The target is a fibronectin type-III domain-containing protein from Aculeata.

Target sequence: METQADVPDPPERPLVISYTSKAVNISWAPGVNSHNTPISQYVIYTRIDEDGPWNATKEIITPHNDTFYTVENLRPFTVYSFRVAAINALGRSKPSQASYYMVTLREIPEGKPTITAAHNTSASSIYLAWKPPSRDTIHGEFLGYRIGYRRREKADEEMKNIYIRDPGVDNHSIHNLDTFTQYLVSLQVFNPEGHGPASTVTVMTDEGCK

Starting minibinder: EVLVAFFVEKPDGGRLKRMSFERYQRQQKRHGGDPPMTLEQLQAQEALLKIFLPKYFNSDSSDDDDQ

Computed backbone of the complex, before any changes:
């Protein structure tokens, strides 16, 4: 068998072994022909989303020639795909075909809404307005908001909750409140995994009737 | 005869790829490795992919059609 030294053939398409919300374990086979020069390392390219650029993420050079690797620090609830290249003493192969698309698992949201207005509208009502957190902090389907409220001085009183199952809503009025009473109001986004951190504000109902 | 779905993007477009779970397992054997995911894991991935890539799961589209 005659061979000439060359960079390796590209590895076979990498396959996803396992995954979490923030990591993906991939494996691959080396290319058909190593060109009589041993592979020392691999390069892993990560693509975010269906059609993101391959050069938008930092490439990973493996510390040895194992044909598996766990890619960490990924975004939850996000589409990924991967390519692998092989390295020998002469250089880097062309990249493999891309892995099949996969999606990282959901997490509870990390982001919280920004409350932009919070004031009484009567002796028994409070108006609340807000902006949503960045979409990439929701970590799942953005289902909407939970408003919680209780009288501030009743610290052991359970929060009453209002669910707004429309992520496009950015304001709400709370009615049937006690007059001249200070309320603790919380606002959080939620996805199927649960509720994110709350933004809170204290608001006093009018009068006193004025 | 349970089918599983894989989605691969070519440089100039995406493509739905469907195969039986048995064919998927045989493909993995030819690469010399253990099967990477169970049927349950593949079905869980399919459900997630339907959220992000619904156009490839339209039942009126021919999967692996005449491309």
């Amino acid at each position: 068998m005659e061979t000439q030294a060359d960079v390796p053939d590209p590895p076979e398409r990498p396959l996803v072994i396992s995954y979490t919300s923030k990591a993906v374990n991939i494996s691959w086979a080396p290319g058909v022909n190593s060109h009589n020069t041993p592979i020392s390392q691999y390069v892993i390219y990560t693509r975010i989303d269906e059609d993101g650029p391959w050069n938008a993420t930092k490439e990973i050079i493996t510390p040895h020639n194992d044909t598996f690797y766990t890619v960490e620090n990924l975004r939850p609830f996000t589409v990924y795909s991967f390519r692998v290249a092989a390295i020998n003493a002469l250089g880097r192969s062309k990249p493999s075909q891309a892995s099949y698309y996969m999606v990282t698992l959901r997490e509870i949201p990390e982001g919280k809404p920004t409350i932009t207005a919070a004031h009484n509208t009567s002796a028994s009502s409070i108006y609340l307005a807000w902006k949503p957190p960045s979409r990439d902090t929701i970590h799942g389907e953005f289902l909407g908001y939970r408003i919680g409220y209780r009288r501030r001085e009743k610290a052991d009183e359970e929060m009453k909750n209002i669910y707004i199952r429309d992520p496009g809503v950015d304001n709400h009025s709370i009615h049937n409140l006690d007059t001249f009473t200070q309320y603790l109001v919380s606002l959080q986004v939620f996805n199927p995994e649960g509720h994110g951190p709350a933004s809170t504000v204290t608001v006093m109902t009018d009068e006193g009737c004025k | 005869e349970v089918l599983v779905a894989f989605f691969v993007e070519k440089p100039d477009g995406g493509r739905l790829k469907r195969m039986s779970f048995e064919r998927y397992q045989r493909q993995q054997k030819r690469h010399g490795g253990d099967p990477p995911m169970t049927l349950e894991q593949l079905q869980a991935q399919e459900a997630l992919l339907k959220i992000f890539l619904p156009k490839y799961f339209n039942s009126d589209s021919s999967d692996d059609d005449d491309q």

All structures and binding effects here come from evaluating computer-generated interfaces, not from measurements.

## Candidate 1: the strands

Val8→Leu with Lys17→Met is expected to leave the complex about as stable as the starting design's. Both positions still rest against target Tyr100. Methionine removes a positive charge near target Arg13, but brings no clear benefit in this pairing.

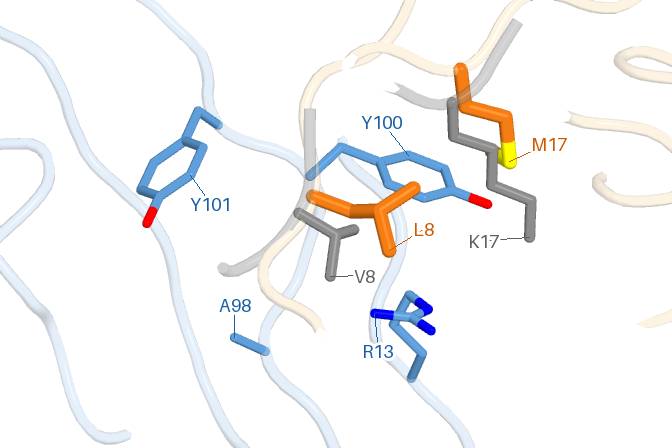
Val8→Leu and Lys17→Met, with old side chains in gray, new ones in orange, and target residues including Arg13 and Tyr100 in blue. Dashes in these pictures mark polar contacts in a single prediction; the text goes by what most predictions agree on, which may be fewer bonds.

## Candidate 2: the second helix

The model suggests that Gln45→Gly with Leu48→Met leaves affinity roughly where it was. Glycine gives up most of glutamine's packing and its hydrogen bond to the target's Val103 backbone. Methionine keeps leucine's contacts and reaches target Arg106, perhaps compensating.

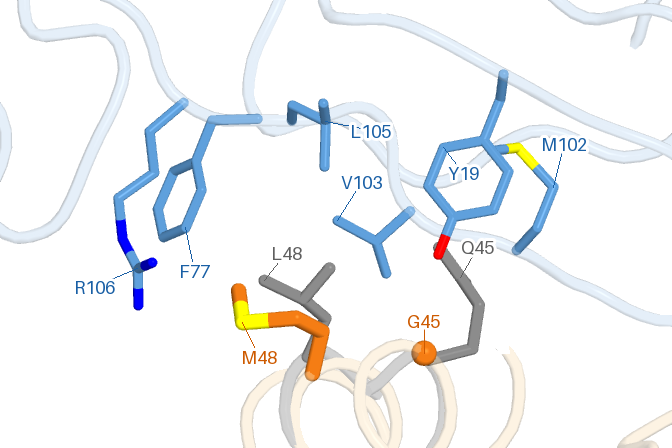
Gln45→Gly and Leu48→Met beside target Tyr19, Phe77, Val103 and Arg106.

## Candidate 3: where helix meets loop

The sequence containing Ile51→Val and Leu53→His is predicted to bind far more loosely. Binder Ile51 previously lay against target Phe77, and binder Leu53 against target Glu50 and Tyr101. The variant cannot be placed reliably, so its contacts are unknown. Reduced hydrophobic coverage is a plausible cause, but neither mutation can be blamed alone.

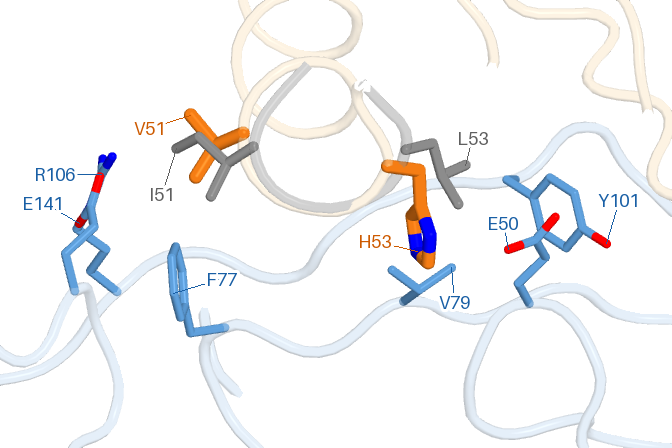
Ile51→Val and Leu53→His, overlaid on the earlier pose, near target Glu50, Phe77 and Tyr101.

## Candidate 4: the first helix

In the Gln27→Leu, His31→Phe variant, the binder's modelled hold is essentially unchanged. Position 27 stays peripheral. Where histidine only grazed the surface, phenylalanine settles against target Leu15, Ser27, Trp28 and Ala29, a reminder that more contact need not improve a design.

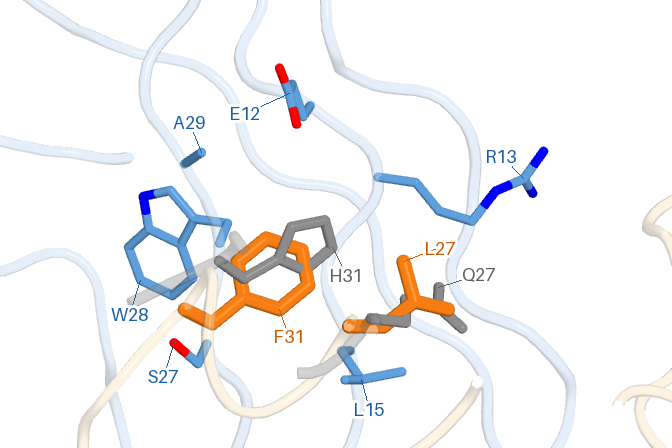
Gln27→Leu and His31→Phe near target Leu15 and Trp28, with the old binder overlaid on the new pose.

## Candidate 5: shorter polar side chains

Relative to the running best, still the starting design, Glu9→Asn with Gln27→Ser is predicted to bind about the same. Neither new residue keeps a steady contact. Binder Gln27 had little to lose, and binder Glu9's salt bridge to target Arg47 appears dispensable.

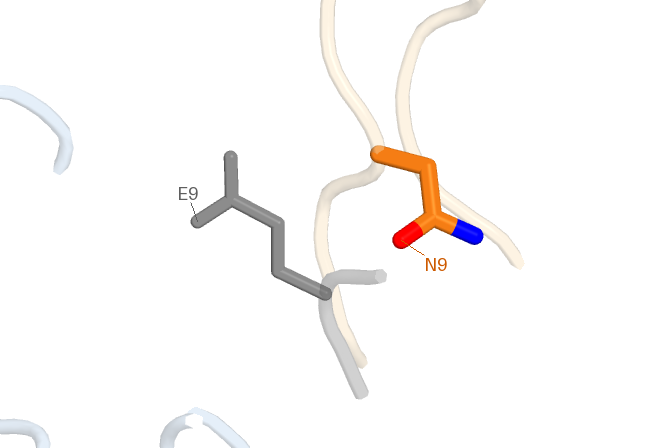
Glu9→Asn, with the old binder overlaid on the new pose and no target residue close enough to show.

## Candidate 6: strand and helix

Phe7→Leu with Ala44→Glu is expected to strengthen the complex greatly, and this candidate becomes the running best. Both old residues only skimmed the target. Now Leu7, in the binder's first strand, packs against target Tyr101, and their backbones share a hydrogen bond. Glu44, in the binder's second helix, hydrogen-bonds to target Tyr19 and touches target Leu105.

Leucine may let the strand approach more closely, while glutamate offers the reach and hydrogen-bond acceptor that alanine's side chain lacks. Either or both could explain the gain.

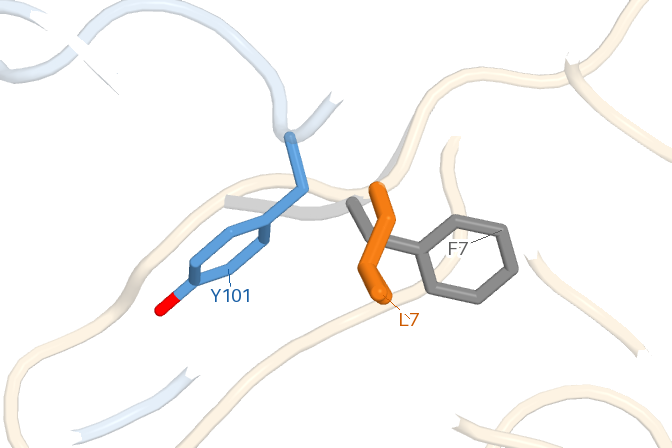
Phe7→Leu beside target Tyr101.

## Candidate 7: branched side chains

The model suggests that Gly14→Ile with Asp34→Val raises affinity, so both mutations carry forward. In the binder's second strand, isoleucine covers target Glu50 and Tyr101, where glycine hardly made contact. Position 34 still meets target Ile17, now without placing a charge against that greasy side chain. Better hydrophobic packing may outweigh the loss of binder Lys55's and Tyr56's links to target Glu50.

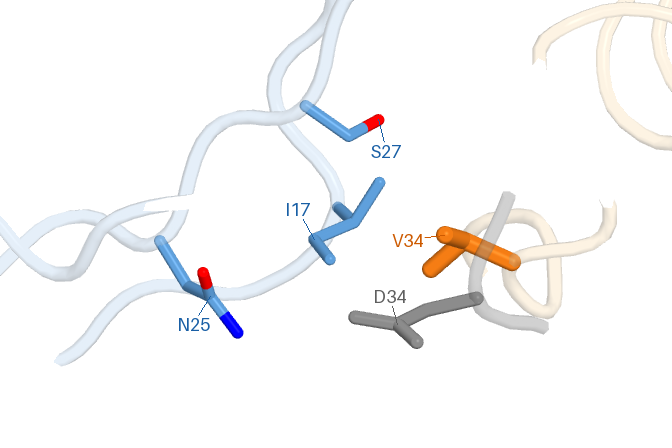
Asp34→Val near target Ile17, Asn25 and Ser27.

## Candidate 8: charges on the first strand

The sequence containing Val8→Glu and Glu9→Lys is predicted to bind about as tightly as the running best. Position 8 stays on target Tyr100 and adds a salt bridge to target Arg13. Lysine pairs with target Asp51, but turns the attraction to target Arg47 into a like-charge encounter, so the effects may cancel.

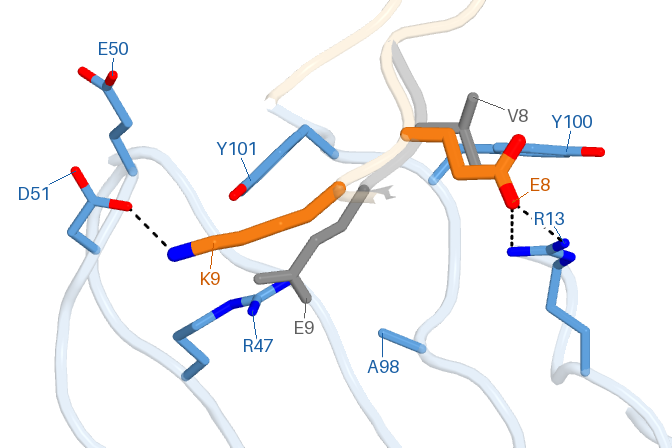
Val8→Glu and Glu9→Lys among target Arg13, Arg47, Asp51 and Tyr100.

## Candidate 9: along the second helix

In the Gln41→Trp, Leu49→Ile variant, the computed hold on the target is much the same. Tryptophan preserves the backbone hydrogen bond to target Tyr19 and adds contact with target Ser18. Position 49 trades target Tyr101 for Val79 while keeping target Val103, apparently an even exchange.

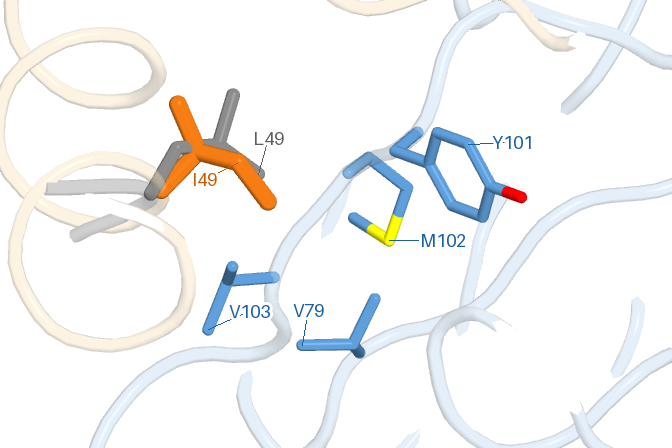
Leu49→Ile beside target Val79, Tyr101 and Val103.

## Candidate 10: larger side chains

Relative to the running best, Ile51→Arg with Phe52→Trp is expected to bind similarly. Arginine replaces glancing contacts with a salt bridge to target Glu141, but approaches the target's positive Arg106. Tryptophan covers the same hydrophobic patch as phenylalanine and hydrogen-bonds to the target's Phe77 backbone, without a net gain for the pair.

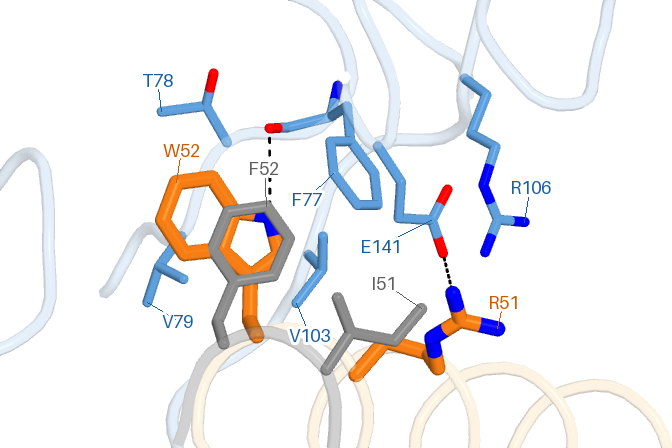
Ile51→Arg and Phe52→Trp near target Phe77, Val79, Arg106 and Glu141.

## Candidate 11: smaller side chains

Gln28→Ala with Val34→Gly is expected to strengthen the complex, making this the running best. The mutated positions largely withdraw from target Leu15 and Ile17, so their own contacts do not explain the result. Elsewhere, binder Met19 meets target Tyr100, while binder Tyr24 and His31 hydrogen-bond to the target backbone at Val16 and Ser27, respectively. Removing bulk may let these neighbors settle into place.

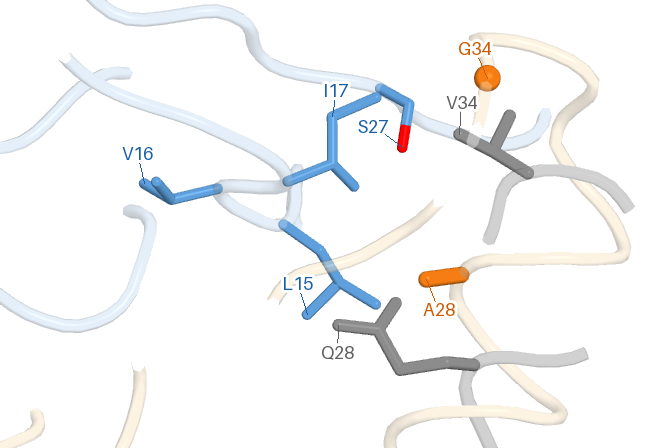
Gln28→Ala and Val34→Gly near target Leu15, Val16, Ile17 and Ser27.

## Candidate 12: hydrophobic to charged

The model suggests that Val8→Glu with Phe52→Lys leaves affinity about level. Glutamate again pairs with target Arg13. Lysine retains phenylalanine's contacts with target Phe77, Val79 and Val103 and hydrogen-bonds to the target backbone, so its long hydrocarbon stem may stand in for the ring.

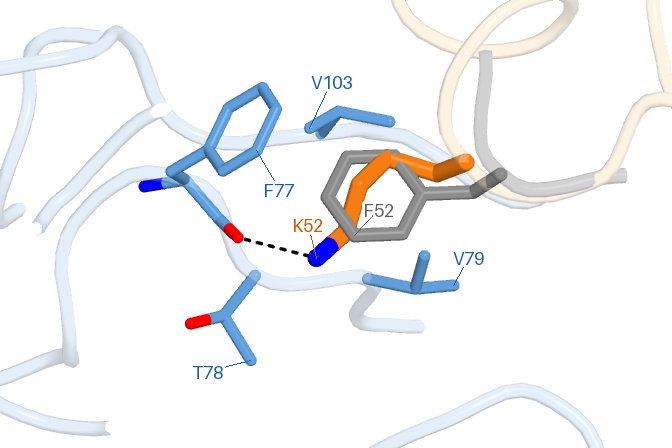
Phe52→Lys beside target Phe77, Val79 and Val103.

## Candidate 13: an amide and a ring

The sequence containing Glu9→Gln and Leu53→Phe is predicted to bind with little change in tightness. Glutamine replaces the salt bridge with hydrogen bonds to target Arg47 and Tyr101. Phenylalanine keeps leucine's contact with target Glu50 and extends to target Val79 and Tyr101, to no evident advantage.

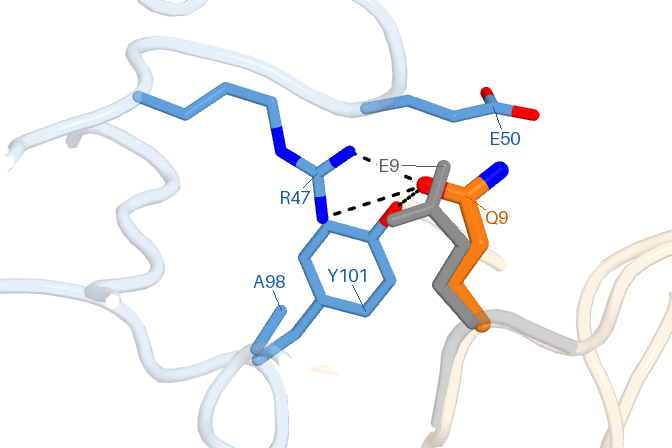
Glu9→Gln near target Arg47 and Tyr101.

## Candidate 14: the loops

In the Pro36→Ala, Leu53→Phe variant, the binder's predicted hold stays about the same. Alanine engages target Ile17 more than proline did, and phenylalanine repeats its broader packing. Both pairings suggest that position 53 tolerates a larger hydrophobic residue without needing one.

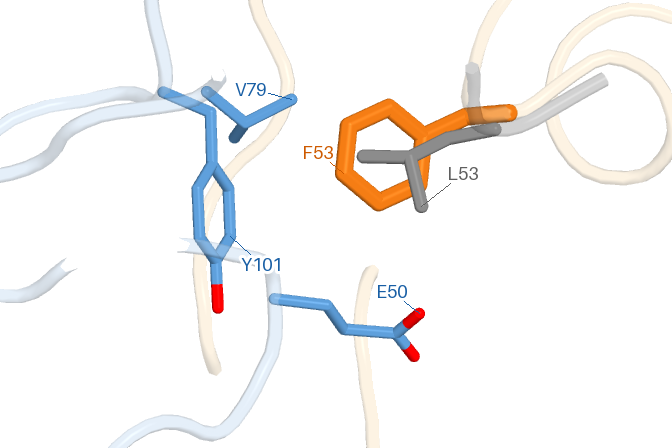
Leu53→Phe beside target Glu50, Val79 and Tyr101.

## Candidate 15: positive charges

Relative to the running best, Glu44→Lys with Leu48→Arg is predicted to bind worse. Lysine loses glutamate's hydrogen bond and packing with target Tyr19. Arginine bonds to that tyrosine instead, but gives up leucine's contact with target Phe77. Lost packing or added positive charge near target Arg106 could be responsible.

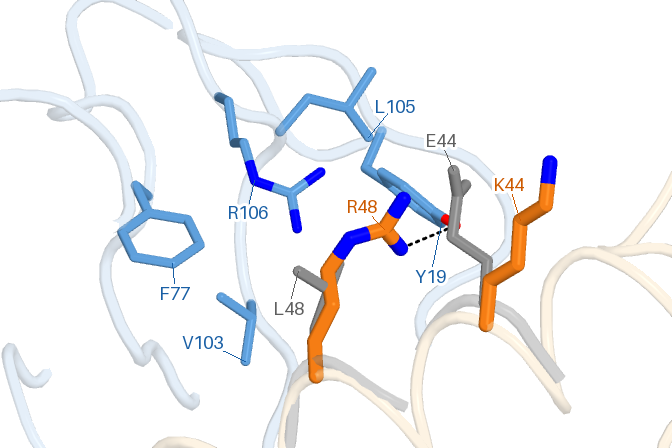
Glu44→Lys and Leu48→Arg near target Tyr19, Phe77, Val103 and Arg106.

## Candidate 16: the second strand

Ile14→Tyr with Lys17→Ser is expected to weaken the complex. Tyrosine keeps isoleucine's partners, target Glu50 and Tyr101, and hydrogen-bonds to both. Serine loses the contact with target Tyr100 that lysine and methionine each made. Length may matter at position 17, although a cost from the tyrosine cannot be excluded.

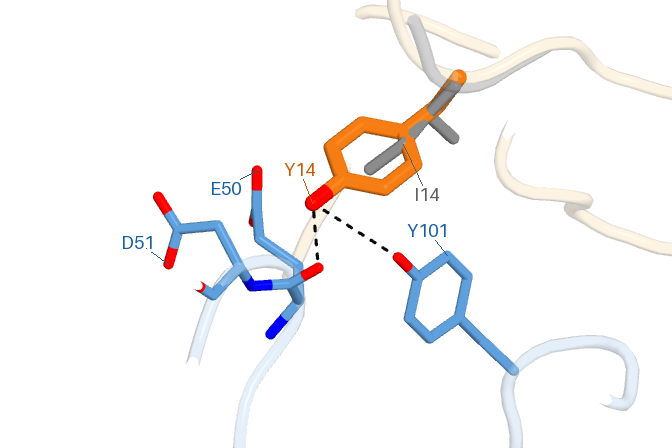
Ile14→Tyr beside target Glu50, Asp51 and Tyr101.

## What this target wants

The best design is candidate 11, which carries Phe7→Leu, Gly14→Ile, Gln28→Ala, Asp34→Gly and Ala44→Glu. It is predicted to bind far better than the start, with a confidently modelled interface.

Final sequence: EVLVAFLVEKPDGIRLKRMSFERYQRQAKRHGGGPPMTLEQLQEQEALLKIFLPKYFNSDSSDDDDQ

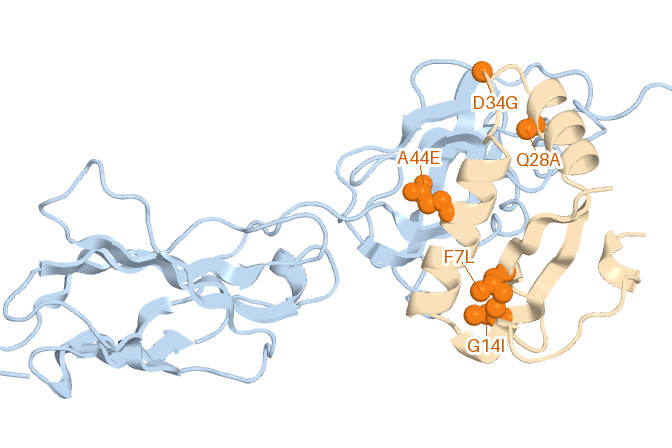
The final complex, with the target in pale blue, the binder in pale orange and side chains that differ from the start as orange spheres.

The predictions favor binder strands that cover target Tyr100 and Tyr101, with leucine and a backbone hydrogen bond at position 7, isoleucine at 14 and a long side chain at 17. On the second helix, they favor glutamate at 44 facing target Tyr19, and side chains with ample hydrocarbon at 48, 49 and 52 over the target's Phe77, Val79 and Val103 patch. Small residues at 28 and 34 appear to help the first helix reach the target backbone.

Because the mutations come in pairs, so do the warnings. The predictions disfavor shrinking 51 while making 53 polar, putting positive charges at both 44 and 48, and enlarging 14 while shortening 17. Extra salt bridges from positions 8, 9 and 51 bring no clear predicted gain.